# Mutating a nanobody against an ArsR family regulator

The target is an ArsR family transcriptional regulator from the Asgard group.

Target sequence: MPGMKEKLDRSEAILKKKRNTRQGLKMRNKILKYLFEAETHRATAPEIAENIDESYRVVTYHLSNMLQEKVVEKEKHSHINIWKITGLGQQTIRKWIEQNSKKD

Starting nanobody, numbered sequentially along the chain: QVQLVETGGGLVQPGGSLRLSCTASGFTVSKYQQTWYRQAPGKQRELVAVISSRRGTRNYTDSVRGRFTISRDNTKNMVYLQMNSLKPEDTAVYYCNVVADLSWGQGTQVTVSS

Co-folded model of the target and the binder:
């Protein structure tokens, strides 16, 4: 088993990872839920940010990661991106909504 | 029935101005991001401007930034495009829409020529 220093480092990494993972997952779920529930399934980043009450910078950071995860895609119009939830994104958020609505 | 009707197009000289109007019926425009698109002869339809639904945050393509202004009047359920310093390359049919897959209207022709 690792020594005392390695055990402390692992504990700190687990705590930071849990907080970052929980906060990151919470943000992605807010963005996906918004896009999924919008009739259009599409929105610009300012639209998303304003409707979920988050900063533009935080939303764009997560959208770029979510693009790589293929849960969203983007339509580029000059400097304007219109973000759309993908089928994978819809499946992901649908499962999350179902799990959280079981406690009626 | 959902409908978007564009008006206000016309013939104008370079450097001139026009104000386009978009009348929406069958839905509340302020619930959605409102957009203006244009289609020049032989080209695909392109986004020109967008305004966000809640705070009215405006964004423009580079070709029109500083010259065009998107706005809305929620009490009249209308969207506008003020076009200043018009250039021949702005000649197109202009369409309003929302960020959605709504059917396109007839559009309004803008022609900028001497």

All structures and binding effects here, however plausible, are computed rather than measured.

## The three binding loops

Does the Y32H+R55G variant bind more or less avidly than the starting design, our first reference? Binder Tyr32 hydrogen-bonds to target Glu39 and rests on Thr40, while binder Arg55 contacts target Glu50 and forms a salt bridge with Asp53. Less avidly, by prediction. His32 still bonds to Glu39, but Gly55 only grazes Glu50. The lost salt bridge may outweigh the hydrogen bonds gained nearby, though neither mutation is tested alone.

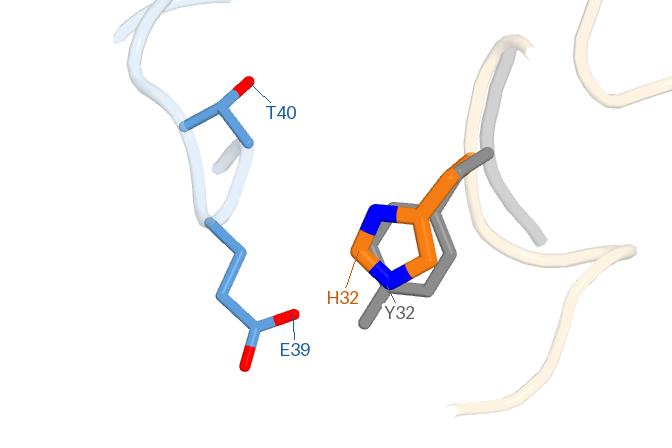
Y32H beside target Glu39 and Thr40, with the old side chain gray, the new one orange and target residues blue. These views use one predicted model apiece and draw its polar contacts as dashes; the discussion ignores those that don't recur across predictions.

Does V99L, at a CDR3 valine lying against target Arg42, improve binding? Yes, predicted binding goes up. Leu99 reaches target Ile82, and its backbone hydrogen-bonds to Thr40. The longer side chain plausibly covers more nonpolar surface. This variant becomes the reference.

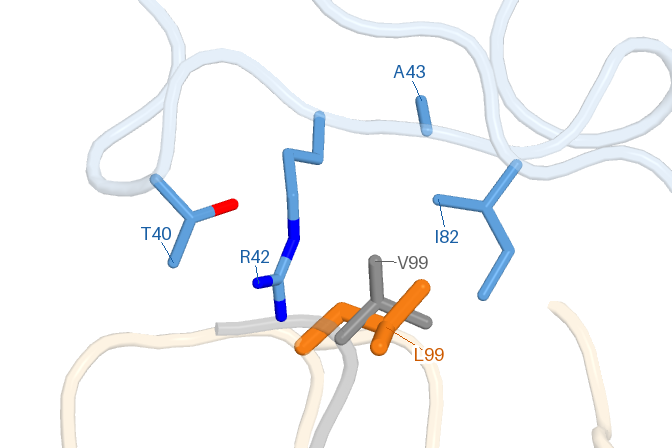
V99L with target Thr40, Arg42 and Ile82.

What does S52R+S53Y+L99I do to binding? Binder Ser52 and Ser53 hydrogen-bond to target Glu50 and Glu47 respectively, and Leu99 meets target Thr40 and Ile82. It severely impairs predicted binding. The nanobody docks differently, with Arg52 pairing with target Glu47, Tyr53 against Glu50 and Asn51, and Ile99 against target Lys33 and Tyr34. The bulky replacements probably cannot fit where the serines sat.

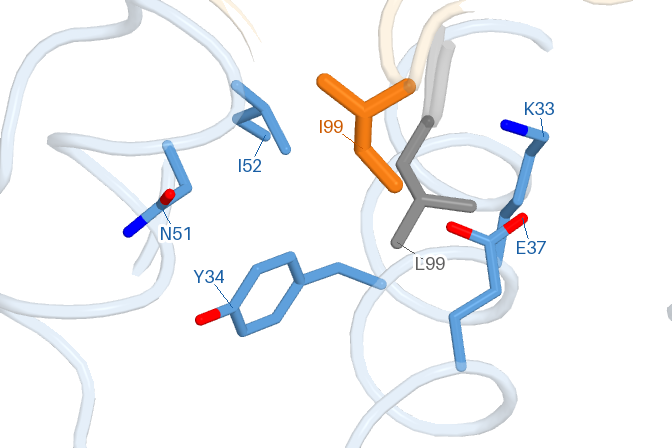
L99I near target Lys33 and Tyr34, with the old binder laid onto the new pose.

What happens if S52G+L99I replaces the serine bonded to target Glu50 and the leucine on target Ile82? Predicted binding decreases. Ile99 touches target Arg42, Ala43 and Ile82, but Gly52 merely brushes Glu47. Losing the serine hydroxyl is a likely cause, although the two mutations come together.

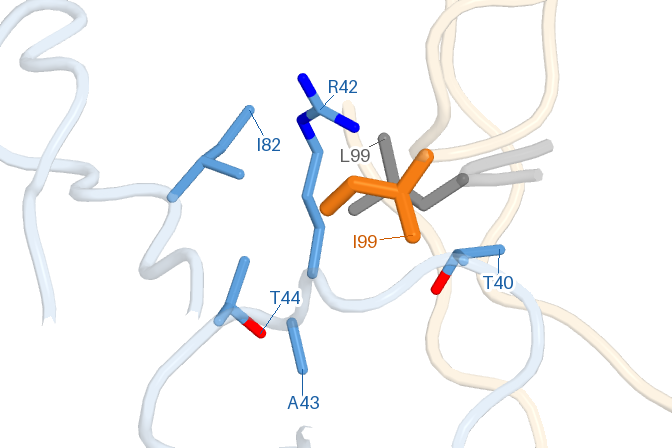
L99I among target Arg42, Ala43 and Ile82.

Should S52N+S53K+A100P count as a gain-of-binding variant? The serines hold target Glu50 and Glu47, while binder Ala100 skims target Thr40 and Arg42. No, it is predicted to lose much of its binding. No reliable pose emerges, so contacts cannot explain the loss, but a positive charge near the glutamates is evidently no guarantee of a gain.

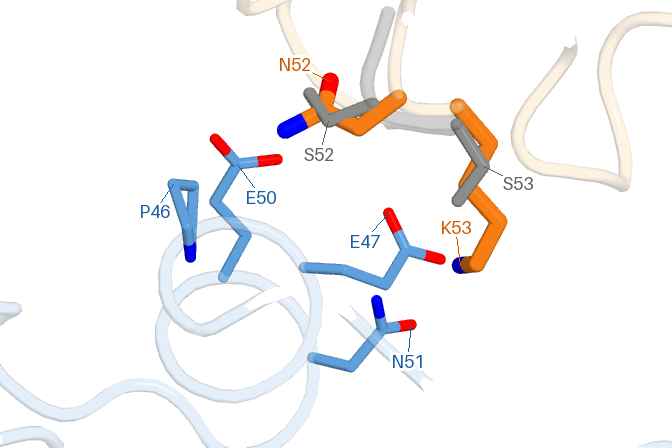
S53K and S52N laid onto the earlier design's pose, near target Glu47 and Glu50.

True or false: Q33L+S53D+N59L changes binding very little? Binder Gln33 hydrogen-bonds to target Thr44, Ser53 bonds to Glu47, and Asn59 leans on Ile80. False; computed binding deteriorates sharply, and the nanobody has no dependable placement. Repulsion between the new aspartate and target Glu47 could contribute.

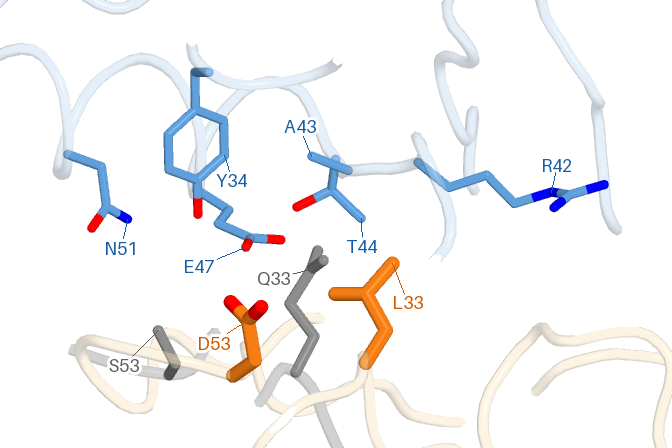
Q33L and S53D with target Thr44, Glu47 and Asn51.

## Around target Thr44, Glu47 and Glu50

Is Y32H+Q33E+N59Q a more or less avid binder than the reference? Binder Tyr32 bonds to target Glu39, Gln33 bonds to Thr44 and touches Ala43 and Glu47, and Asn59 contacts Ile80. More avid, by prediction, and it becomes the reference. His32 hardly reaches Glu39, while Glu33 keeps both Thr44 bonds despite the like charge of nearby Glu47. Gln59 adds a Thr44 bond and contact with target Pro46. Its longer reach may help, but no single mutation can take the credit.

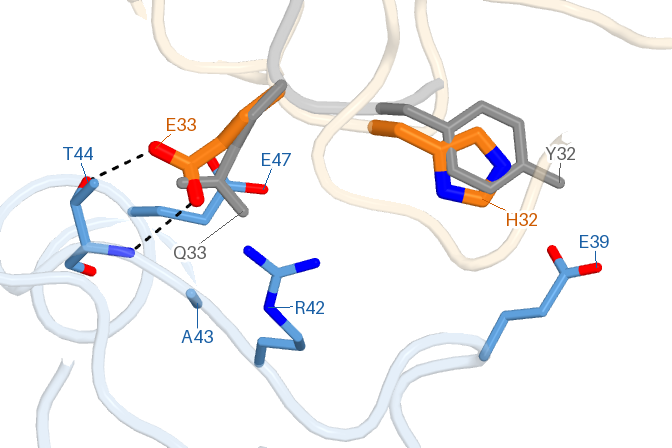
Q33E and Y32H with target Glu39, Thr44 and Glu47.

Does S52Y, at the serine bonded to target Glu50, make the nanobody bind better? No, it is predicted to bind far worse. Tyr52 lies against target Pro46 and Glu47, the pose shifts, and binder Thr57 and Gln59 lose their links to target Pro46 and Thr44 respectively. The ring seems too large for a site suited to a small hydrogen-bond donor.

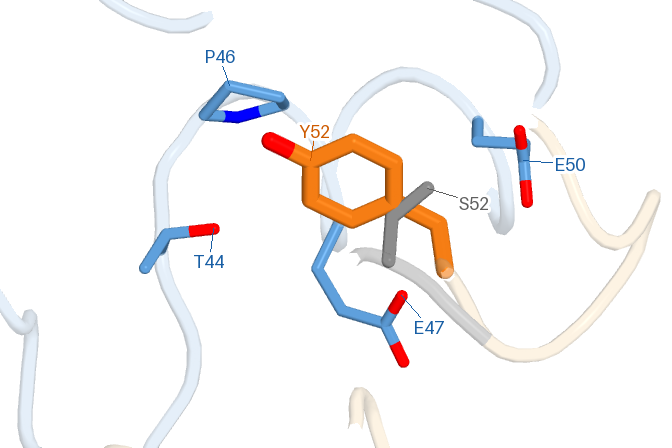
S52Y beside target Pro46, Glu47 and Glu50.

How does S52G+S53D+Q59W affect binding? The outgoing residues hydrogen-bond to target Glu50, Glu47 and Thr44, in that order. It greatly impairs modelled binding, leaving no trustworthy pose to inspect. Removing both hydroxyls while adding negative charge probably suits this acidic helix poorly.

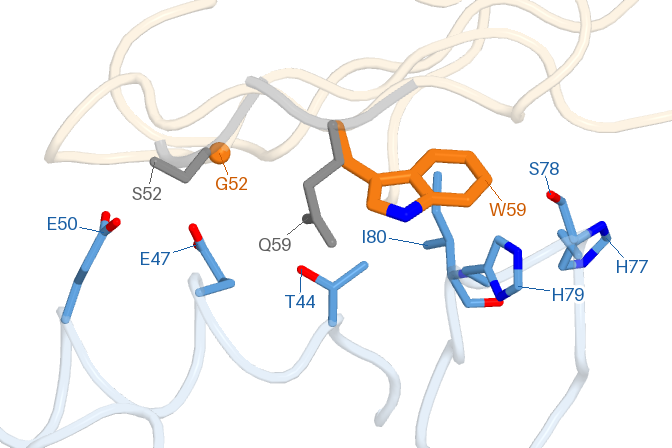
Q59W and S52G laid onto the earlier design's pose, near target Thr44, Glu50 and Ile80.

What happens on introducing E33S+S53E+Q59E? Binder Glu33 and Gln59 both bond to target Thr44, and Ser53 to Glu47. Predicted binding falls steeply. Ser33 bonds to target Glu47 instead, Glu53 scarcely meets Glu50, and Glu59 keeps only its packing against Pro46 and Ile80. An acid replacing the donor at position 53 is again a suspect.

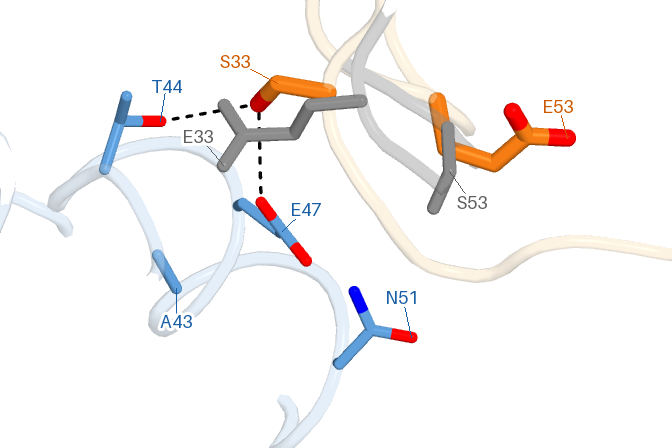
E33S and S53E with target Thr44, Glu47 and Asn51.

Is E33P, which removes a side chain bonded twice to target Thr44, a gain-of-binding mutation? No, it is predicted to be neutral, and the reference stays. Pro33 rests against target Glu47, and binder Gln59 also loses its Thr44 bond, while binder Val50 gains contact with target Ile80. The Thr44 bonds therefore seem dispensable, or replaceable by packing.

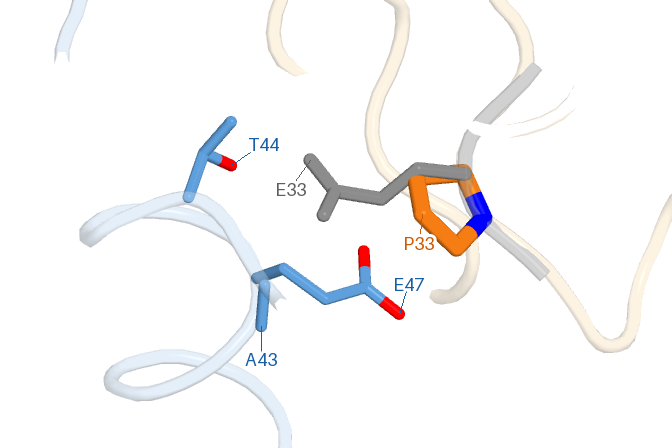
E33P beside target Ala43, Thr44 and Glu47.

True or false: S53P+T57S makes little difference? Binder Ser53 bonds to target Glu47 through both backbone and side chain, and Thr57 contacts target Pro46 and Glu50. False; predicted binding deteriorates badly, with no convincing pose. Proline has neither a backbone NH nor a hydroxyl to offer Glu47, which may explain part of the loss.

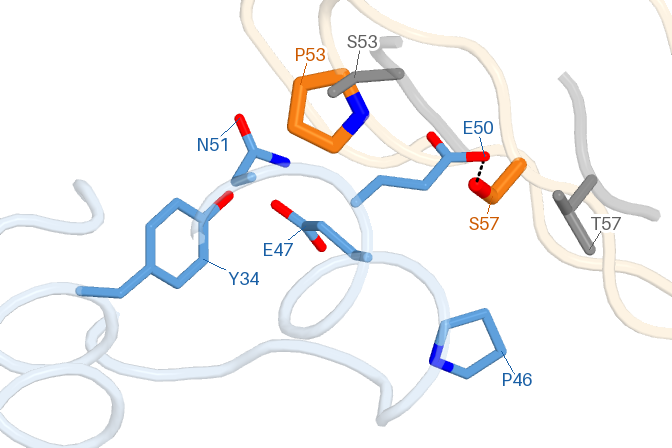
T57S and S53P with target Pro46, Glu47 and Glu50.

## CDR3 at the target loop, CDR2 at the helix

Does L99I alone, at the leucine contacting target Thr40 and Ile82, bind more or less avidly? About equally, by prediction, so it is not kept. Ile99 still meets Ile82, and its backbone bond moves to target Arg42. This suggests that the earlier S52G+L99I loss comes mainly from the glycine, although the reference has since changed.

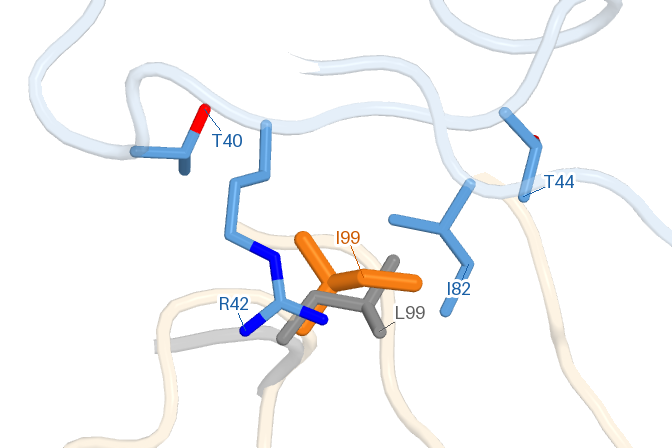
L99I with target Thr40, Arg42 and Ile82.

Does L99Y+D101N improve binding? It replaces the same leucine and binder Asp101, which now only grazes target Thr40. No, predicted binding stays about the same, as does the reference. Both new residues make little contact. Gains elsewhere, including a bond from binder Ser53 to target Asn51, may offset the lost Ile82 packing.

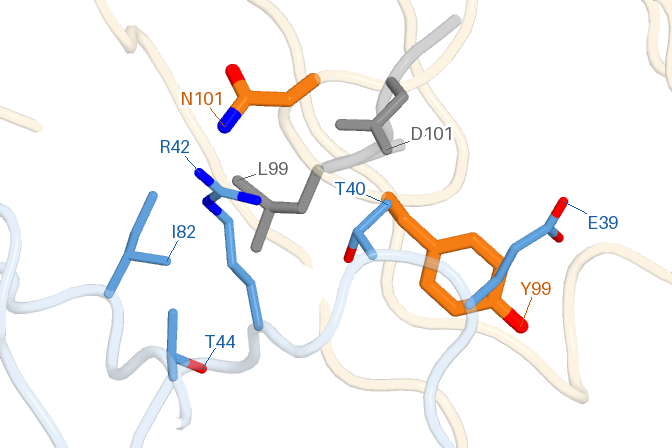
L99Y and D101N near target Thr40, Arg42 and Ile82.

What is the effect of S53L, at the serine bonded twice to target Glu47? It impairs predicted binding. Leu53 keeps the backbone bond but has no hydroxyl for the second, and binder Arg54 loses its salt bridge to target Asp53. A small polar side chain appears to suit this spot.

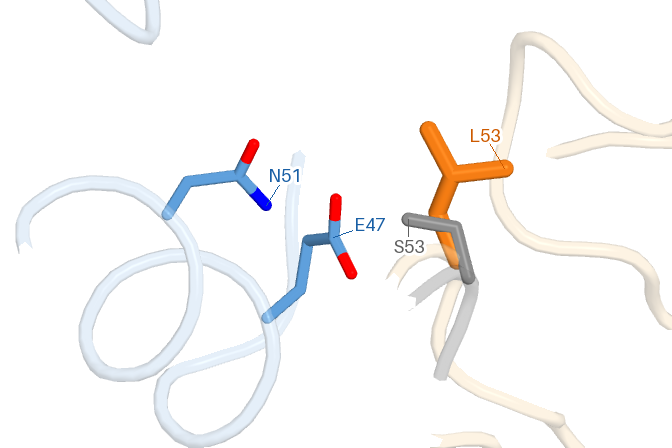
S53L beside target Glu47 and Asn51.

What happens when A100Y replaces the alanine resting on target Thr40? Computed binding stays put, and the mutation is not carried forward. Tyr100 touches target Thr40 and Arg42, but binder Leu99 loses its backbone bond to Thr40, so the changes may cancel.

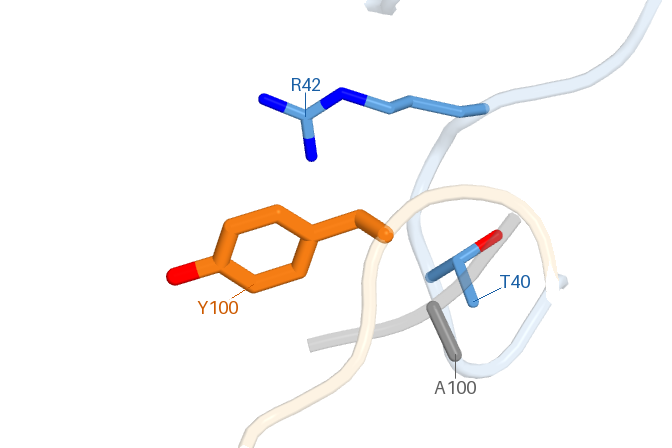
A100Y with target Thr40 and Arg42.

Should L99N, at the residue touching target Thr40 and Ile82, be considered a gain? No, the prediction is neutral, and leucine stays. Asn99 still contacts Ile82, and its backbone bonds to target Arg42. Reach may matter more here than hydrophobicity, though tyrosine manages without the Ile82 contact.

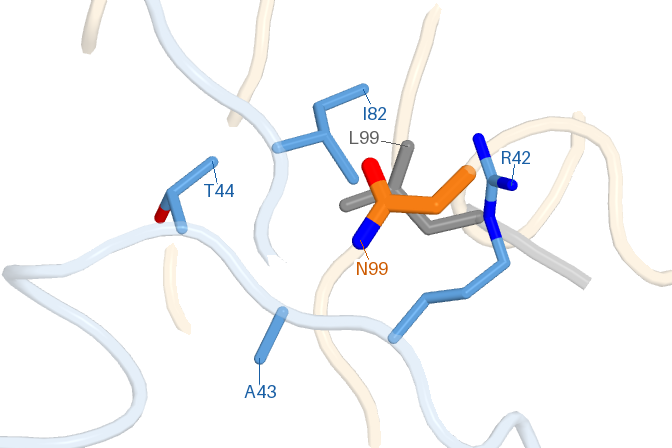
L99N among target Arg42, Ala43 and Ile82.

True or false: G56A+A100G changes binding very little? Binder Gly56 just brushes target Glu50, and Ala100 sits against target Thr40. False; predicted binding improves, making this the reference. Ala56 has no stable target contact, and Gly100 only skims Thr40 and Arg42. Binder Leu99 gains contact with target Arg42, while Thr57 loses Pro46. These contacts do not explain the gain, which might reflect altered loop conformations.

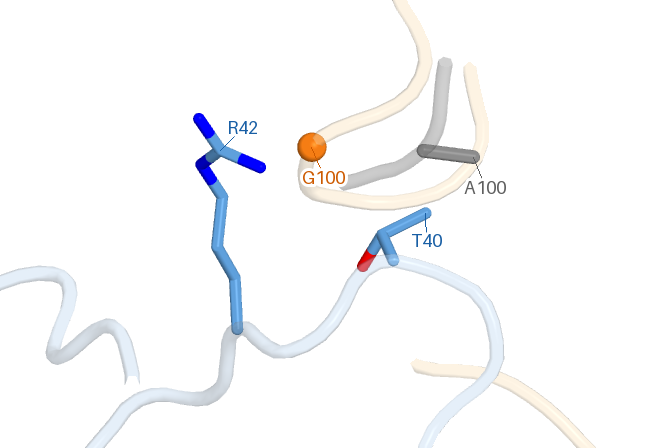
A100G beside target Thr40 and Arg42.

Does the R54S variant bind more or less avidly? Binder Arg54 bonds to the backbone of target Glu50, touches Asn51 and forms a salt bridge with Asp53. Less avidly, by prediction. Ser54 bonds to Glu50, but the salt bridge is gone and binder Arg55 loses its Glu50 contacts. Arginine's length and charge probably both suit this acidic patch.

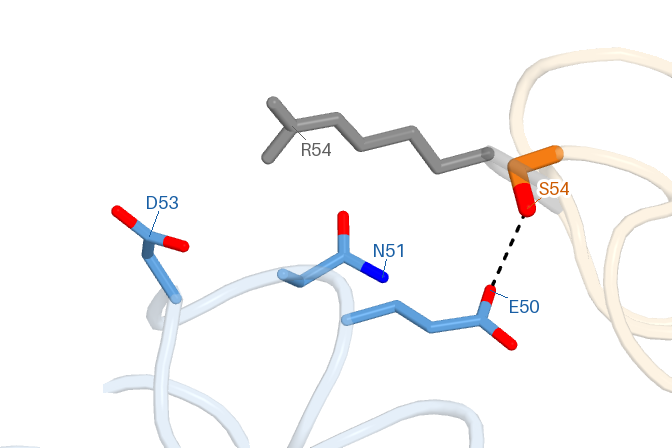
R54S with target Glu50, Asn51 and Asp53.

## The whole interface

The best design carries Y32H+Q33E+G56A+N59Q+V99L+A100G and is predicted to bind far better than the start, with a confidently modelled interface.

Final sequence: QVQLVETGGGLVQPGGSLRLSCTASGFTVSKHEQTWYRQAPGKQRELVAVISSRRATRQYTDSVRGRFTISRDNTKNMVYLQMNSLKPEDTAVYYCNVLGDLSWGQGTQVTVSS

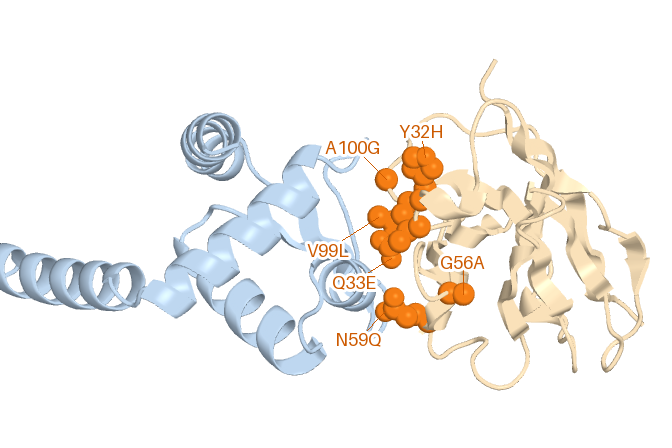
The final complex, with the target pale blue, the binder pale orange and side chains that differ from the start as orange spheres.

The predictions favor a CDR2 that complements the target's acidic helix. It needs small hydrogen-bond donors, Ser52 and Ser53, facing target Glu50 and Glu47, and a long positive side chain, Arg54, reaching target Asp53. Binder Arg55 and Thr57 add further bonds to Glu50.

Beside this core, binder Glu33 and Gln59 engage target Thr44, although proline is tolerated at 33. Framework residues Leu47, Thr61, Asp62 and Arg65 meet target His77 through Ile80, but are untested. In CDR3, leucine is favored over valine at 99, and several other side chains serve about as well.

The predictions argue against bulk or glycine at binder position 52, against leucine at 53, and against removing the CDR2 arginines. Every combination placing an acid, lysine, tyrosine or proline at 53 is also predicted to bind far worse, so both serines are best left in place.